The target was the protein with UniProt accession Q9SJ74, or possibly one domain of it. Its modelled site consisted mostly of β-strands, with a few loop residues.

Target sequence: QQASIAWTYHPHNATLDLCFFGTFISPSGWVGWGINPDSPAQMTGSRVLIAFPDPNSGQLILLPYVLDSSVKLQKGPLLSRPLDLVRLSSSSASLYGGKMATIRNGASVQIYASVKLSSNNTKIHHVWNRG

Starting nanobody (VHH): EVQLVESGGGLVQPGGSLRLSCAASGFTFSSYAMSWVRQAPGKGLEWIGRISTSGSTSYNPSLKSLVTISRDNSKNTLYLQMNSLRAEDTATYYCAREESSGSQEIMEFPDYWGQGTTVTVSS

Computed backbone of the complex, before any changes:
Amino acid sequence: QQASIAWTYHPHNATLDLCFFGTFISPSGWVGWGINPDSPAQMTGSRVLIAFPDPNSGQLILLPYVLDSSVKLQKGPLLSRPLDLVRLSSSSASLYGGKMATIRNGASVQIYASVKLSSNNTKIHHVWNRG
Amino acid sequence: EVQLVESGGGLVQPGGSLRLSCAASGFTFSSYAMSWVRQAPGKGLEWIGRISTSGSTSYNPSLKSLVTISRDNSKNTLYLQMNSLRAEDTATYYCAREESSGSQEIMEFPDYWGQGTTVTVSS
């Protein structure tokens, strides 16, 4: 199943509202989506929102991460919290917000976020993965 | 000079269908991903969907059941088929050019836009 992304742009405040659509590989897995301001197609250094089941409650939760060597992404629940995504470096974009909805018995997830565009940047390098 | 010219808009009754066309010129149409975007009066620009250079489509999931995007590279024309139209689908519809990047899902804000064609859904 391919991931997909939809957007709405608000010119008055230069804000791009995004919805990412992904699917879980397994009920105990995770789906992550975000942006990498420095390099396309790399998860390391990315500012991401990750959806996964809370190991205690089993309910799907969405948490923000800044991915580096101290954050381990592996199959199963994520146990650590990264830095807040609210302050992303942006020569190009700032990612903030985060809401989640599930469909199809929790097999699919919608992750909503906003990006404030900087002047003259028309590309948003987004990354996603699952495990 | 890059030009995108939308046509096919007009007044349509709720539940009706409409097919919009976008005639492209001034660039190699087959080398670019293309998208449709709409703007209802007083609202932001809402992405409808895109079609890659190879014909693969992706859609705004809230609109997926209502729309189909296609392209005819031999005619340099992009199409938007809309079905089961409702009053909230009243908008100006824009054809827009993007850049496709192979195996990466790079989302690029469109660089060239048409003037738009207005669709009014009213009984």

None of these binders was made or assayed; structures and binding effects alike were computed. Residues are numbered sequentially along each chain, without an antibody numbering scheme.

## Variant 1: E105→H

E105 lay in the binder's CDR3, with unknown contacts because the starting design could not be placed reliably on the target. With E105→H, the binder was predicted to grip about as well as before. The histidine hydrogen-bonded to the backbone of target W128, to no evident benefit, and the start remained the working design.

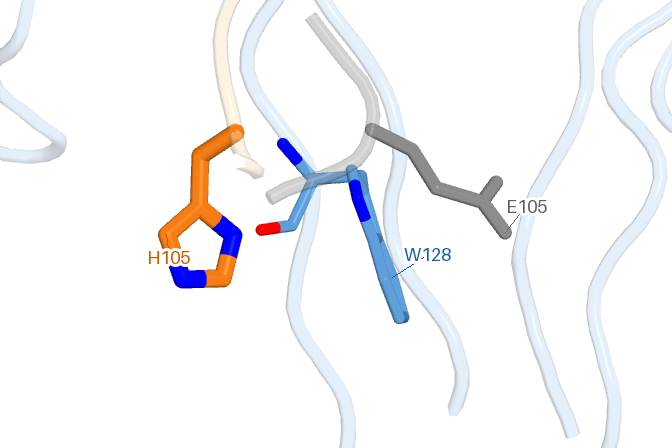
E105→H near target W128, with the old binder laid onto the new pose (old side chain gray, new orange, target residues blue). Dashes in these pictures mark polar contacts in a single prediction; the discussion ignores those that don't recur across predictions.

## Variant 2: Q104→W

Neighbouring Q104 in CDR3 likewise had no assignable partners. Given Q104→W, the variant was expected to roughly equal the working design in binding. Its placement stayed uncertain despite the large aromatic ring, and the replacement was dropped.

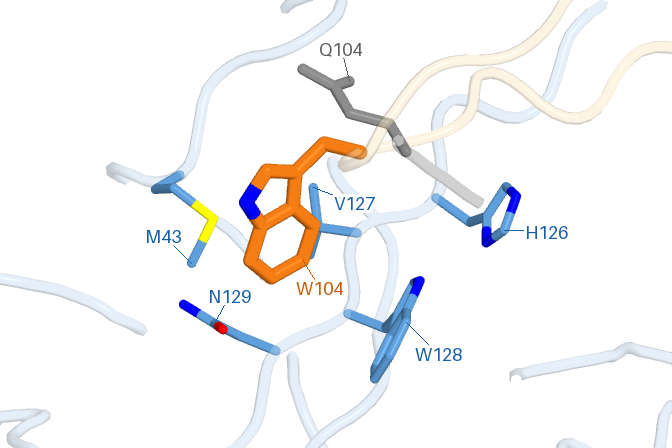
Q104→W near target M43 and H126 to N129, with the old binder laid onto the new pose.

## Variant 3: E105→Y

The binder was changed by E105→Y, the glutamate's contacts still being unknown. A large gain in predicted binding followed, and this became the working design. Y105 rested against target A41 and formed a main-chain hydrogen bond with target H126. It may have helped CDR3 pair with that strand. Losing the negative charge seemed insufficient alone, since histidine had not helped.

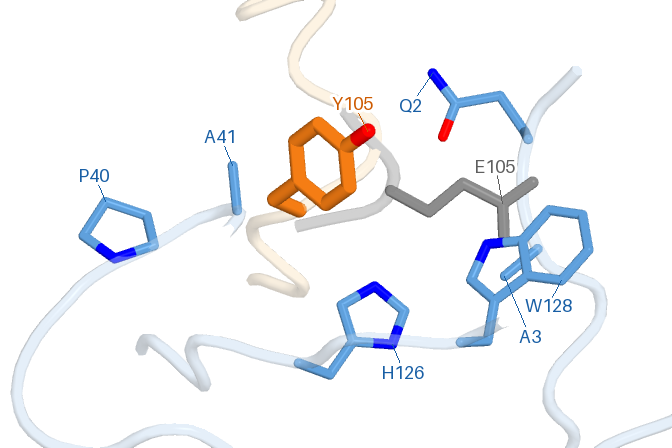
E105→Y with target residues including P40, A41, H126 and W128.

## Variant 4: Q104→S

Binder Q104 now made a backbone hydrogen bond to target H126. Swapped into the working design, Q104→S left predicted binding essentially unchanged and was not kept. Serine preserved the bond, which presumably needed no particular side chain. Binder W47 gained contact with target I5, while binder I106, M107 and F109 lost some interactions.

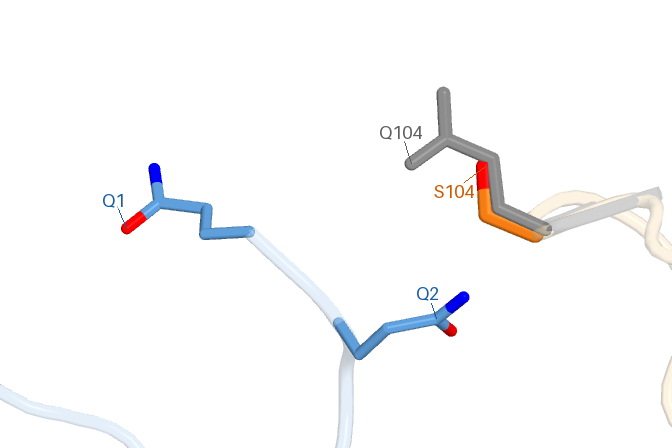
Q104→S beside target Q1 and Q2.

## Variant 5: P110→Q

P110→Q replaced a CDR3 proline that only grazed target W7. The binder was predicted to underperform the working design by a wide margin, so proline stayed. No reliable binding arrangement emerged. Because proline restricts the backbone, its value may have lain in shaping the loop.

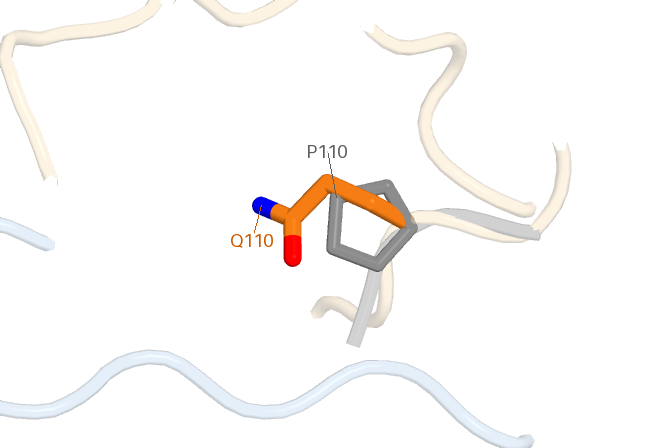
P110→Q, with the old binder laid onto the new pose and no target residue close enough to draw.

## Variant 6: M107→V

M107 in CDR3 nestled among target I5, W7, L16 and I124, its backbone bonded to that of I124. With M107→V, the modelled grip was worse, and methionine stayed. Valine kept the bond and touched target I5, W7 and L18, but no longer packed against L16 or I124. It probably filled this hydrophobic patch less well, and a new salt bridge from binder E99 to target K123 did not compensate.

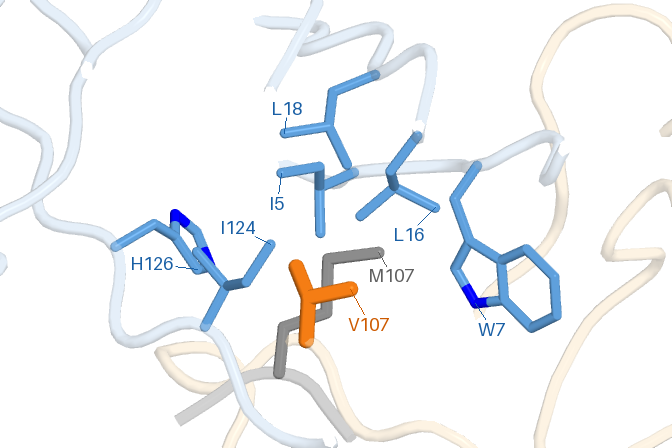
M107→V among target I5, W7, L16, L18, I124 and H126.

## Variant 7: M107→F

Given M107→F at the same hydrophobic patch, the variant was expected to surpass the working design in binding, and it was carried forward. F107 met target W7, L16 and I124 and kept the main-chain bond to I124, although binder F109 lost its bond to target T122. A broad, rigid ring plausibly filled the space better than flexible methionine or short valine.

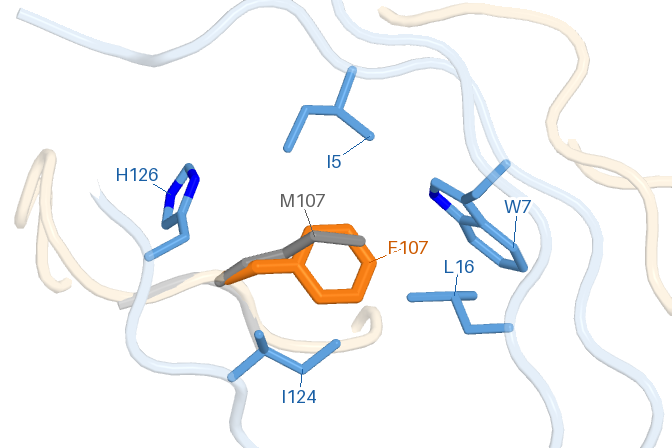
M107→F among target I5, W7, L16, I124 and H126.

## Variant 8: I106→S

I106 in CDR3, which lay against target K123 and H125, was changed to serine. Predicted binding suffered slightly, and isoleucine was retained. Serine still touched K123 and made a backbone hydrogen bond to target H126, but lost H125. Binder Q104 meanwhile traded target H126 for Q1 and W128. Reduced nonpolar contact may explain the small cost.

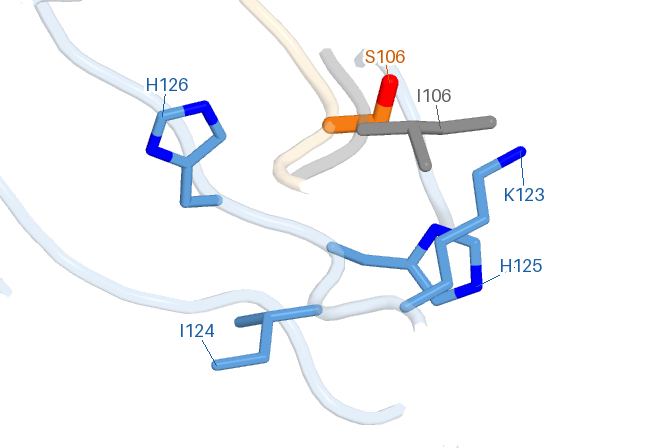
I106→S alongside target K123 to H126.

## Variant 9: F109→V

F109 in CDR3 contacted target W7, Y9, L16, L117 and T122. Introduced into the working design, F109→V impaired computed binding and was dropped. Valine packed only against Y9, though the main-chain bond to T122 returned. Among other shifts, binder F107 lost target W7 and L16, suggesting that a short side chain here also loosened neighbouring packing.

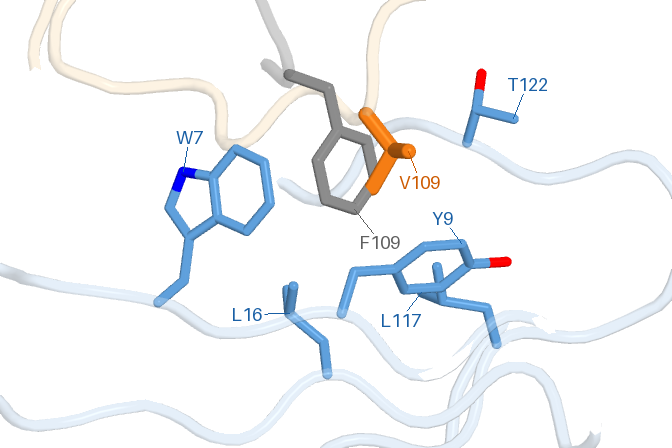
F109→V among target W7, Y9, L16, L117 and T122.

## Variant 10: F109→M

F109→M exchanged the same ring for a flexible chain. The binder was predicted to underperform the working design, which stood. Methionine reached target W7, Y9 and T122 and restored the main-chain bond to T122, but missed L16 and L117. The cost of ordering its side chain may have contributed.

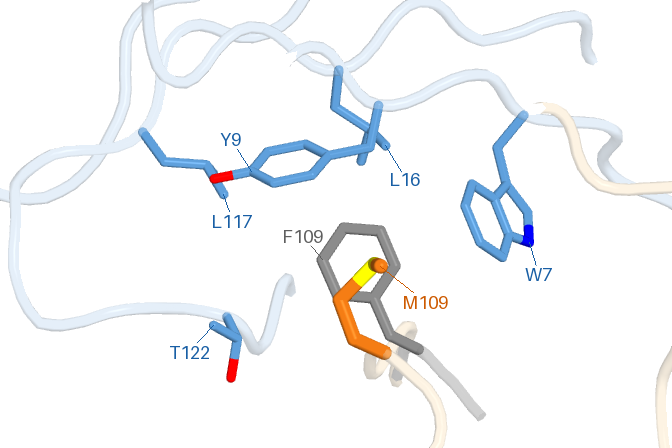
F109→M among target W7, Y9, L16, L117 and T122.

## Variant 11: F109→L

Binder F109 thus still spanned the patch around target W7 and Y9. With F109→L, the predicted grip was slightly better, and this became the working design. Leucine touched target W7, Y9 and T122 and bonded to the T122 backbone, while binder F107 gained target H126. Methionine had the same direct partners, so these did not explain the difference. Leucine perhaps fitted better by reaching further than valine while being less flexible than methionine.

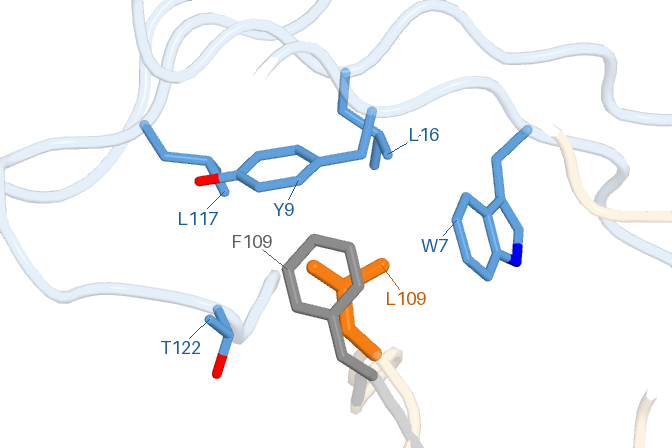
F109→L among target W7, Y9, L16, L117 and T122.

## Variant 12: Y59→V

Y59 in CDR2 only brushed target F21. Given Y59→V, the variant was expected to bind about as well as the working design, and tyrosine stayed. Valine's contact with F21 was equally marginal, suggesting that this side chain contributed little.

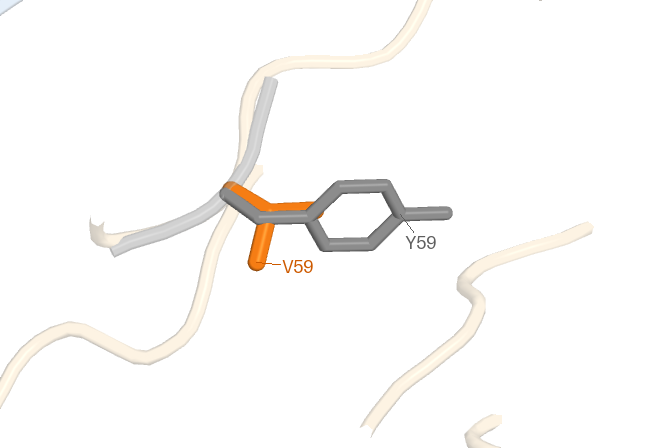
Y59→V, with no target residue close enough to draw.

## Variant 13: Y105→Q

Binder Y105, which leaned on target A41 and paired with the H126 backbone, was changed to glutamine. No net effect on predicted binding followed, and tyrosine was kept. Glutamine preserved both interactions, though binder F107 lost touch with target H126. The ring therefore seemed dispensable as long as the residue supported the backbone pairing.

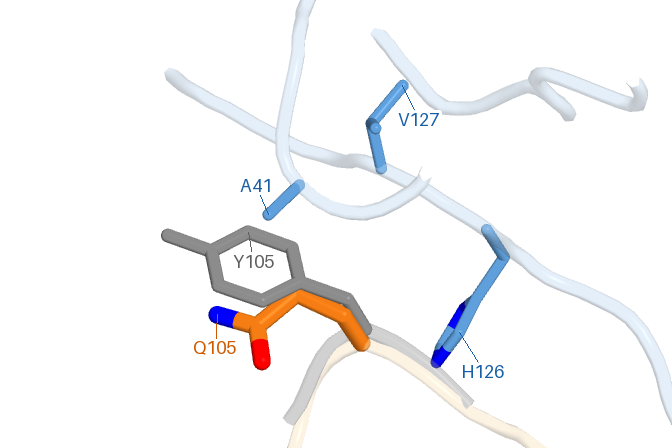
Y105→Q near target A41, H126 and V127.

## Variant 14: E108→D

E108 in CDR3 lay against target K123. Swapped into the working design, E108→D did not appreciably alter computed binding and was not adopted. Aspartate contacted target T122 and K123, adding a hydrogen bond and a salt bridge, respectively. Other contacts also appeared, but binder L109 lost its main-chain bond to T122. That loss, or the cost of stripping water from charged groups, may have offset the gains.

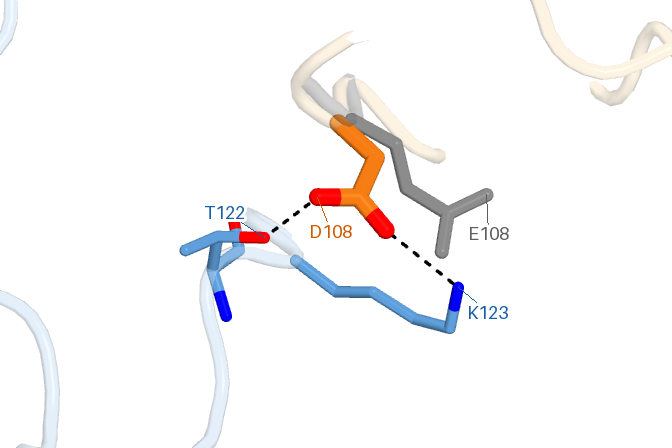
E108→D beside target T122 and K123.

## The resulting design

The highest-ranked variant carried E105→Y + M107→F + F109→L. It was predicted to bind far better than the start, with moderate confidence in the modelled interface.

Final sequence: EVQLVESGGGLVQPGGSLRLSCAASGFTFSSYAMSWVRQAPGKGLEWIGRISTSGSTSYNPSLKSLVTISRDNSKNTLYLQMNSLRAEDTATYYCAREESSGSQYIFELPDYWGQGTTVTVSS

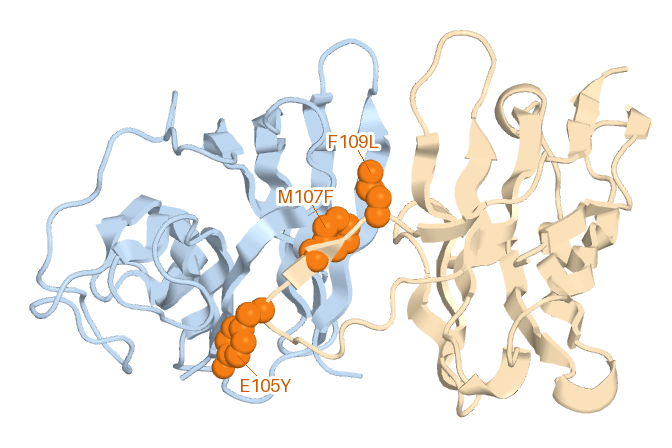
The final complex, with the target pale blue, the binder pale orange and the side chains of E105→Y + M107→F + F109→L as orange spheres.

## What the predictions favored

The predictions favored a CDR3 running along the target's strand, with binder positions 105, 107 and 109 bonded backbone to backbone with target H126, I124 and T122. Target W7 was the hydrophobic centre, contacted by binder F107, L109 and P110 and by framework V37, W47 and W113. Framework L45 and W47 added main-chain bonds to target Y9 and W7, although no framework position was varied.

On the binder, the preferred side chains were tyrosine or glutamine at 105, a large hydrophobic ring at 107, leucine (narrowly over phenylalanine) at 109 and proline at 110, with a slight preference for isoleucine over serine at 106. The replacements tried at 59, 104 and 108 made little difference. The predictions argued against glutamate or histidine at 105, valine at 107 or 109, methionine at 109 and, strongly, glutamine in place of P110.